# Minibinder variants against a GIY-YIG domain-containing protein

The target is a GIY-YIG domain-containing protein from Pseudomonadota.

Target sequence: MSFFQHVVYKITFPNGKIYVGMDIGNPGHSIRYFGSWDRDLVSRDFTREQLADFTLRKQILFESNDKAEIARMESHFIRELRSNEPAIGYNQTHRGQPIPEPKDQ

Starting binder: MKFKFFRTFDVTFTKDKEKSKSVKEAAKAMVDAFIKSGIEIKDPEKYAKEVEKEFRRLMKEFGGPPGIIFKFIR

The predicted pose of the binder on its target:
Amino acid sequence: MSFFQHVVYKITFPNGKIYVGMDIGNPGHSIRYFGSWDRDLVSRDFTREQLADFTLRKQILFESNDKAEIARMESHFIRELRSNEPAIGYNQTHRGQPIPEPKDQ
Amino acid sequence: MKFKFFRTFDVTFTKDKEKSKSVKEAAKAMVDAFIKSGIEIKDPEKYAKEVEKEFRRLMKEFGGPPGIIFKFIR
């Protein structure tokens, strides 16, 4: 079994703001992919000098083989870390709403 | 499924030629570091090319400099 199946991850930008994302991928994709935050929103926060030496930190918060669980946990971490609040992070403001568990049980 | 928290890593885009690697070299270094840490990668050469593609995507997104530093954090 591979390390890093499906993941929820956090990206930390040099200004301390964060982005929470999920990666429903095969092993390896979940490690290398940094997500798809709003480029214009992020770029506006940094000067040209800051972009000339720019560090992205990626942290794996959670992994699972269950894609529905990954989606629920992504929403959970967005709420917990408040990454959908503009002062804290770069997630869209409407993200982080709870996703109900499936009724198939 | 049991929760499992994993390690943290940094990717830095920089003009510092002495501390940094090319995209190709950095991708290989990242793959080598993952293998050394115990991550199983079935096709390291193919995976390294996918890492290169991601680094180039990020470089274009930030308009960033061509040097890359990869650090595996605990």

All structures and changes in binding described here are computed, and none is measured.

## Strand 1 and helix 3 of the binder

The first variant carries F3L, F5K, Y47F and F62L. Binder Phe3 meets target Phe62 and Met73, Phe5 has no stable partner, Tyr47 hydrogen-bonds to the target's Gly28 backbone, and binder Phe62 lies against target Trp37, Leu51, Phe54 and Leu56. The set is predicted to be neutral, so the starting design stays. Phe47 loses the hydrogen bond but reaches target Ile31, and Leu62 keeps Trp37 and Phe54, suggesting that a smaller hydrophobe is tolerated there.

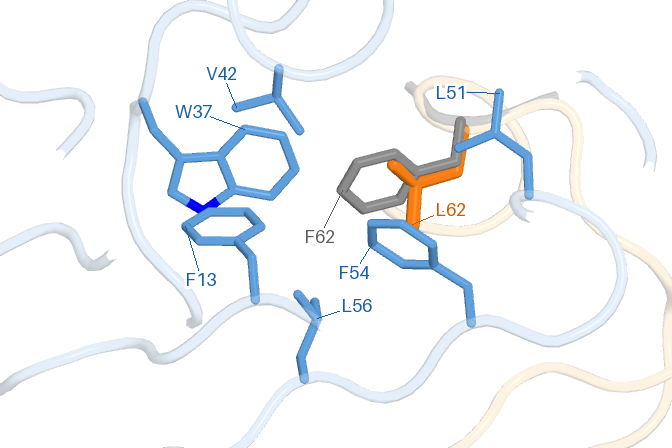
F62L beside target Trp37, Leu51, Phe54 and Leu56, with the old side chain gray, the new one orange and target residues blue. Each close-up shows one of several predicted models, with close polar atoms joined by dashes; a bond that most other predictions lack is treated as absent in the text.

Next come M1Q, F9M, I39A and E50L. Met1 grazes the target, Phe9 contacts target Ile31, Phe34 and Lys58, Ile39 touches Phe4 and Ile31, and Glu50 forms a salt bridge with Arg32. The modelled interaction gets stronger, and all four mutations are carried forward. Met9 keeps the backbone hydrogen bond to Lys58, while binder Met30 and Tyr47 now reach Ile31. Repacking around Ile31 may outweigh the lost salt bridge, though no single mutation can be credited.

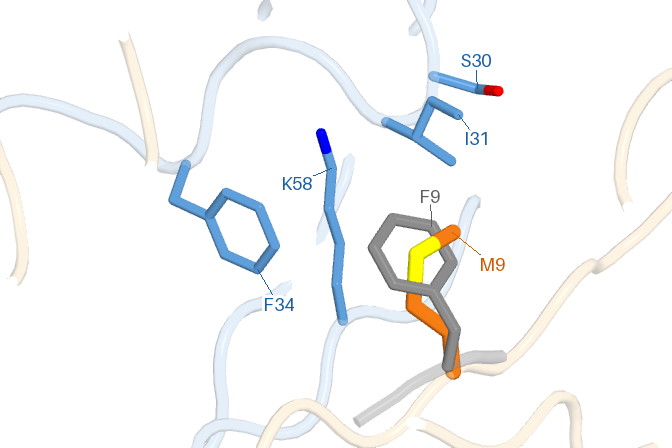
F9M with target Ile31, Phe34 and Lys58.

T8I, T14L, A39W and Y47F follow. Thr8 rests on target Arg57 and Gln59, Thr14 brushes Ala52 and Asp53, Ala39 has no partner, and Tyr47 lies on Pro27 and Ile31. This variant ranks lower and is dropped. Trp39 reaches target Ser2, Phe3 and Ile31, but binder residues 9, 47 and 51 leave Ile31, perhaps displaced by the large ring.

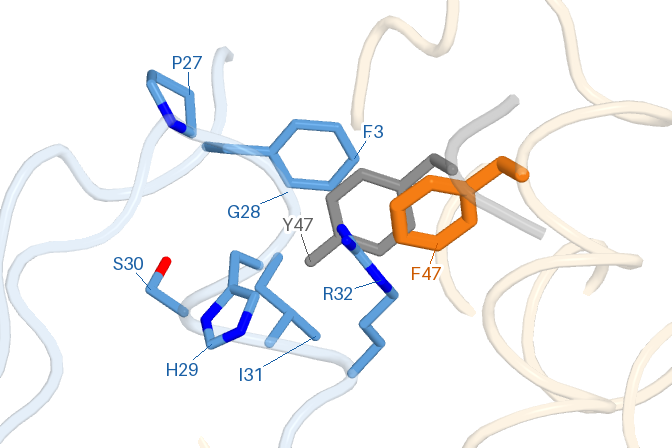
Y47F along the target loop and helix from Pro27 to Arg32.

Another variant combines K4E, M9F, L50D and E61M. Lys4 makes no lasting contact, Met9 touches target Ile31 and Lys58, Leu50 skims Arg32, and Glu61 hydrogen-bonds to Trp37. The calculation shows no clear preference, and the best design so far stands. Phe9 trades Ile31 for target Phe34, and Met61 lies along Trp37 and Arg39, so gains and losses may cancel.

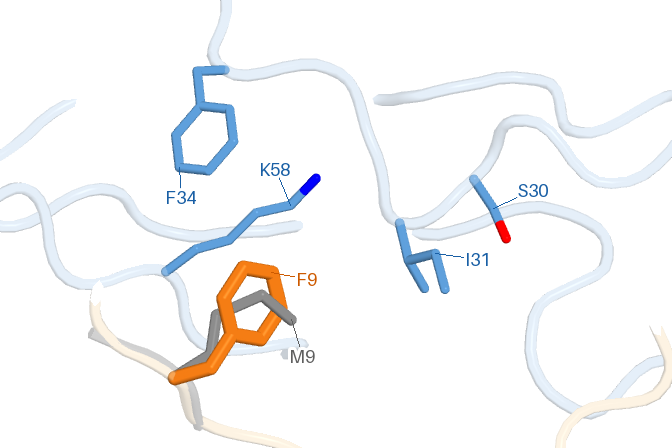
M9F near target Ile31, Phe34 and Lys58.

M9F, L50D and E61M, replacing the same side chains, are then joined by A39I at a loop position with no target contact. The prediction is again neutral, and nothing is kept. Ile39 touches target Phe3 and Ile31 as binder Met30 and Val51 leave Ile31. Asp50 meets Arg32 without a salt bridge, possibly because it is too short.

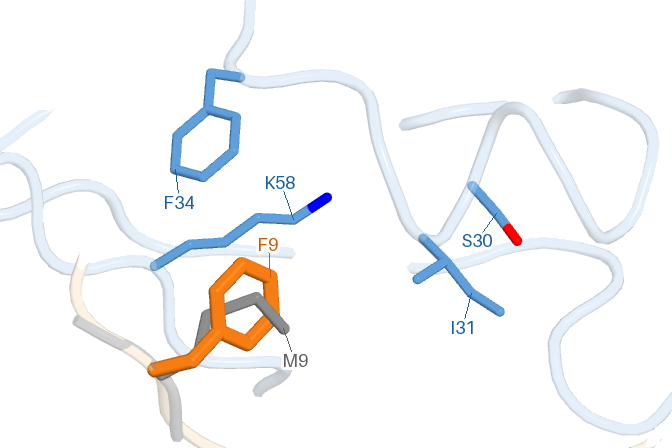
M9F with target Ser30, Ile31, Phe34 and Lys58.

## The paired strands and their surroundings

T8L, F13L, Y47W and R57D come next. Thr8 lies on target Arg57 and Gln59, and Tyr47 on Pro27 and Ile31. Binder Phe13 both packs and backbone-pairs with target Phe54, and binder Arg57 hydrogen-bonds to the Gly35 backbone. The combination is predicted to be deleterious and is set aside. Leu13 keeps only the backbone bond, Trp47 shifts to target Phe3 and Gly28, and Asp57 loses contact. Aspartate cannot donate a hydrogen bond as arginine does, which may contribute.

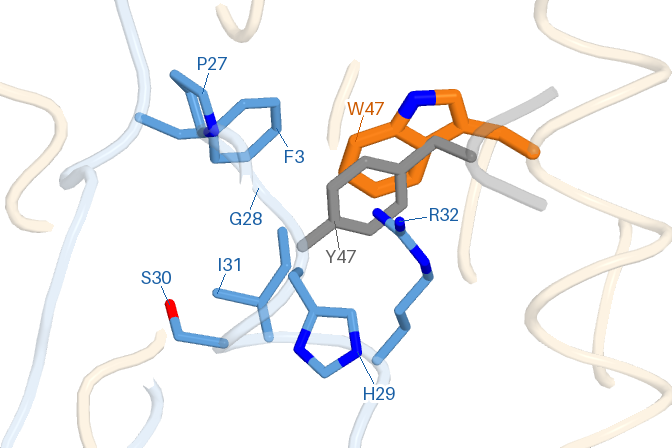
Y47W near target Phe3 and Pro27 through Arg32.

The next mutations are V11L, T14S, Y47A and E61D. Val11 touches target Phe34 and pairs with Leu56, Thr14 barely meets Ala52 and Asp53, Tyr47 covers Pro27 and Ile31, and Glu61 bonds to Trp37. The modelled interaction weakens, so none is retained. Leu11 preserves its contacts and Asp61 gains a salt bridge to Arg39, but Ala47 only grazes Ile31, which Met9 and Met30 also leave. Thinner cover on this hydrophobic residue is a plausible cost.

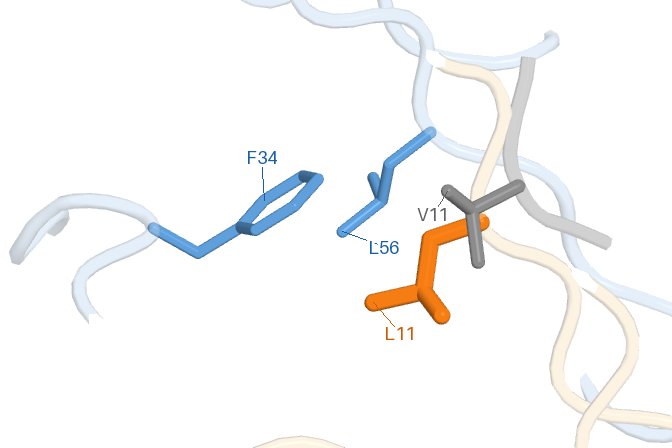
V11L beside target Phe34 and Leu56.

F5Y, T14W, K15W and L50Q alter peripheral positions: Phe5 has no stable partner, Thr14 and Lys15 brush target Ala52, and Leu50 brushes Arg32. The calculation strongly disfavors this variant, and it is discarded. Trp15 settles on Ala52 and Gln50 hydrogen-bonds to Arg32, while Tyr47 leaves Pro27 and Val51 leaves Ile31. These modest shifts do not explain so large a drop.

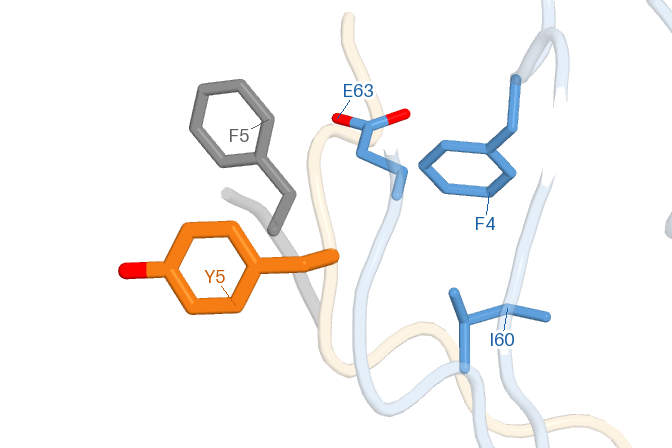
F5Y with target Phe4, Ile60 and Glu63.

In F5L, F13I, T14S and I73E, only binder Phe13 starts with substantial contact, against target Phe54. The variant ranks below the best design so far, which stays. Ile13 retains the backbone bond but loses the packing, as Leu13 did, and Met30 and Tyr47 come off target Ile31. An aromatic ring may suit position 13 better, although it is never changed alone.

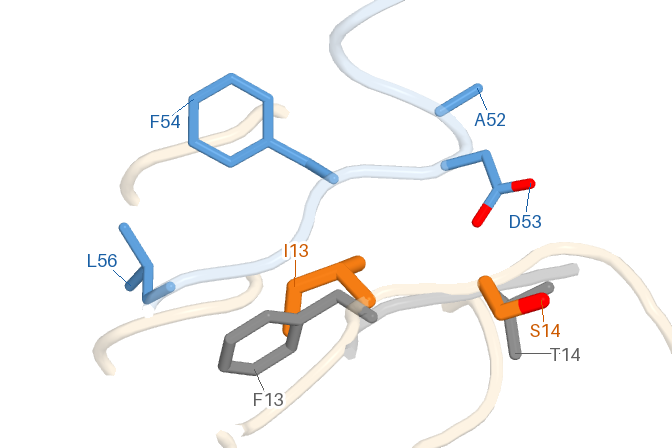
F13I and T14S opposite target Ala52, Asp53, Phe54 and Leu56.

T8N, D10A, F34I and F62L are tried together. Thr8 touches target Arg57 and Gln59, and Asp10 forms a salt bridge with that arginine. Binder Phe34 meets target Ser30 and Ile31, and binder Phe62 fills the patch around Trp37, Phe54 and Leu56. The set is predicted to be beneficial and becomes the best design so far. All four new side chains make less contact, with Leu62 keeping Phe54 and Leu56. Elsewhere, binder Arg7 gains a hydrogen bond to the target's Ile60 backbone, Val11 packs against Leu56, and Phe6 reaches Ile31. Smaller side chains may let the strands seat better, though F62L was also part of a neutral set.

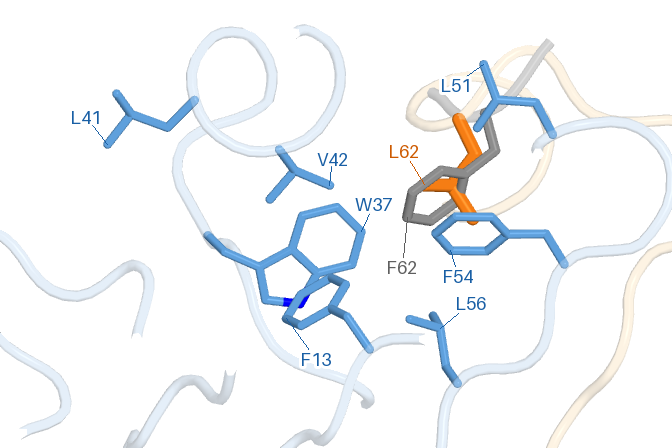
F62L among target Trp37, Val42, Leu51, Phe54 and Leu56.

## Contacts around target Phe34 and Leu56

K2I, M9E, V11W and Y47T are made on this design. Lys2 grazes target Met1, Met9 and Val11 both cover target Phe34, and Tyr47 bonds to Gly28 and rests on Arg32. The variant ranks far lower and is rejected. No reliable bound structure emerges, so its contacts are unknown. A charge at 9 and a bulky ring at 11 could each disrupt this snug hydrophobic patch.

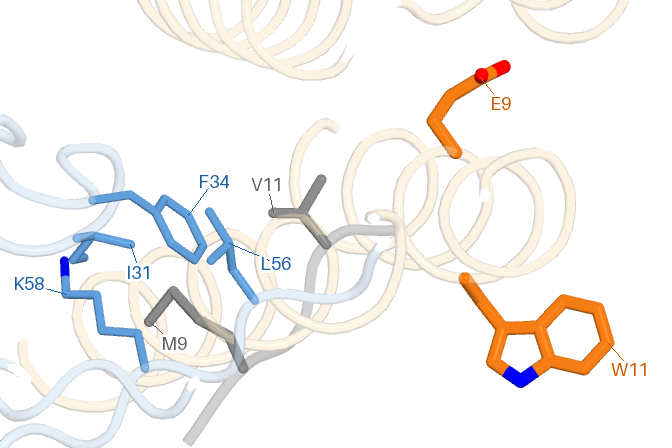
V11W and M9E, overlaid on the earlier design's pose, with target Ile31, Phe34, Leu56 and Lys58.

The following variant has K2Y, T12S, E54R and G64L. Lys2 and Gly64 scarcely touch the target, Thr12 hydrogen-bonds to target Thr55, and Glu54 lies on Tyr33 and bonds to the target's Phe34 backbone. It is predicted to be strongly deleterious and is not kept. The binder cannot be placed with confidence. Arginine probably cannot accept the bond that Glu54 does, and leucine may strain the loop at 64.

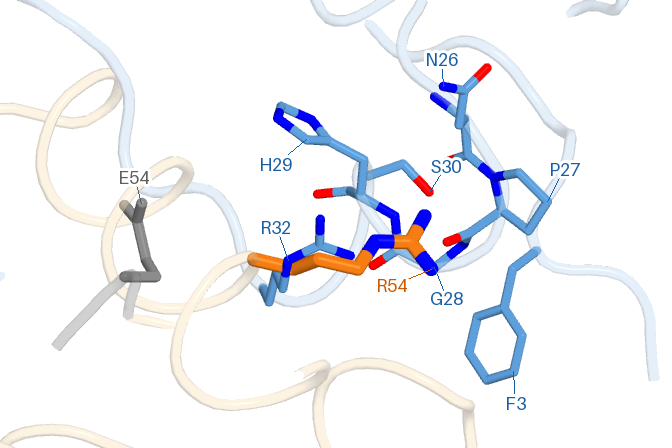
E54R, overlaid on the earlier design's pose, near target Asn26 through Ser30 and Arg32.

R7D, A39F, E54V and L58W follow. Arg7 bonds to the backbone of target Ile60 and Leu61, Ala39 grazes Met1, Glu54 bonds to target Phe34, and Leu58 nestles among Phe34, Trp37 and Leu56. The modelled interaction gets much weaker, and the variant is dropped. Asp7 keeps its strand pairing, but the side-chain bonds from binder positions 7, 54 and 57 to the target backbone vanish, and Trp58 loses Trp37. These polar anchors probably matter.

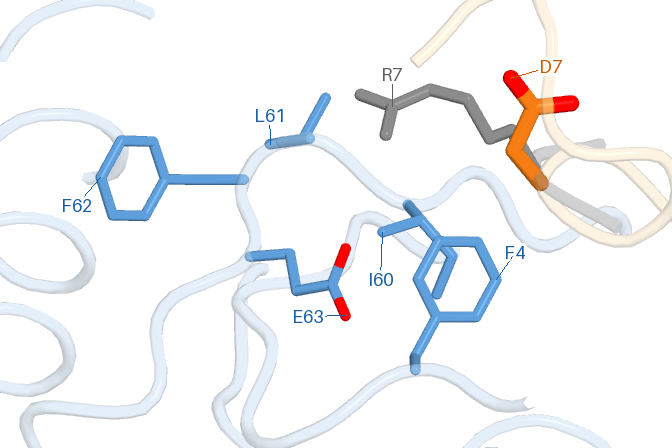
R7D beside target Ile60, Leu61, Phe62 and Glu63.

Next are F6M, T12E, F13A and E61A. Phe6 touches target Ile31, Thr12 bonds to Thr55, binder Phe13 pairs with Phe54, and Glu61 rests on Arg39. The calculation heavily disfavors the set, leaving the best design so far unchanged. Met6 makes only glancing contacts, and Glu12 gives up the hydrogen bond and sits near target Asp53, where like charges probably repel.

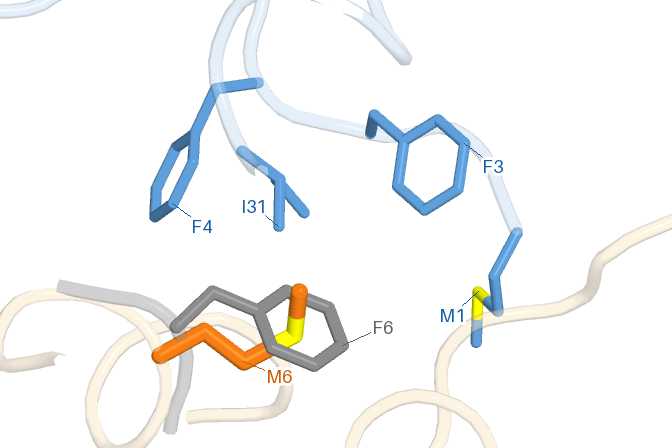
F6M with target Met1, Phe3, Phe4 and Ile31.

F3L, M9F, A39L and E61M are then combined. Binder Phe3 and Ala39 skim the target's N-terminus, Met9 contacts Ile31, Phe34 and Lys58, and Glu61 touches Arg39. The variant ranks lower and is not carried forward. Phe9 keeps the same partners, while Met61 reaches target Trp37 and Leu58 leaves it. With contacts also gained near the target's N-terminus, the cause is unclear.

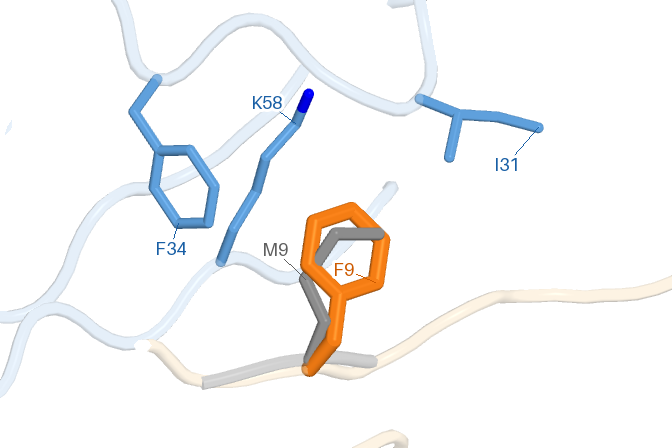
M9F against target Ile31, Phe34 and Lys58.

N8S, T14A, L58F and L62M change two lightly engaged strand residues and two leucines that lie on target Leu56, with Leu58 also against Phe34 and Trp37. The predicted effect is severely deleterious, and the variant is discarded. No dependable complex is obtained. As with tryptophan, an aromatic ring at 58 may crowd the patch.

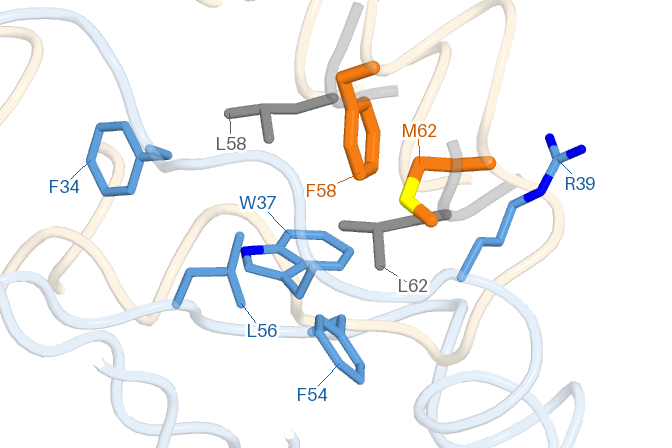
L62M and L58F, overlaid on the earlier design's pose, with target Phe34, Trp37, Phe54 and Leu56.

## The interface as a whole

The best design overall carries M1Q, T8N, F9M, D10A, F34I, I39A, E50L and F62L, and ranks far above the start, with a confidently predicted interface.

Final binder: QKFKFFRNMAVTFTKDKEKSKSVKEAAKAMVDAIIKSGAEIKDPEKYAKLVEKEFRRLMKELGGPPGIIFKFIR

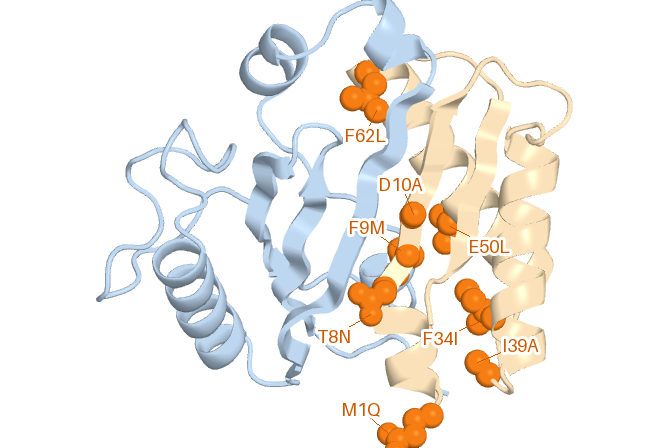
The final complex, with the target pale blue, the binder pale orange and side chains that differ from the start as orange spheres.

Since mutations always come in groups, preferences at single positions are inferences. The predictions favor a binder strand that pairs, through residues 7, 9, 11, 13 and 15, with the target backbone from Ile60 to Ala52. Target Ile31, Phe34, Trp37, Phe54 and Leu56 want well-fitted hydrophobic cover: methionine or possibly phenylalanine at binder position 9, valine at 11, and leucine at 58 and 62. Phe6 and Phe13 appear worth keeping.

Around this core, the predictions favor hydrogen bonds from binder Arg7, Tyr47, Glu54 and Arg57 to the target backbone, and from Thr12 to target Thr55. The salt bridges from positions 10 and 50 seem dispensable. Variants with aromatic bulk at 11, 39 or 58, an acid at 9 or 12, or a small residue at 47 are all disfavored.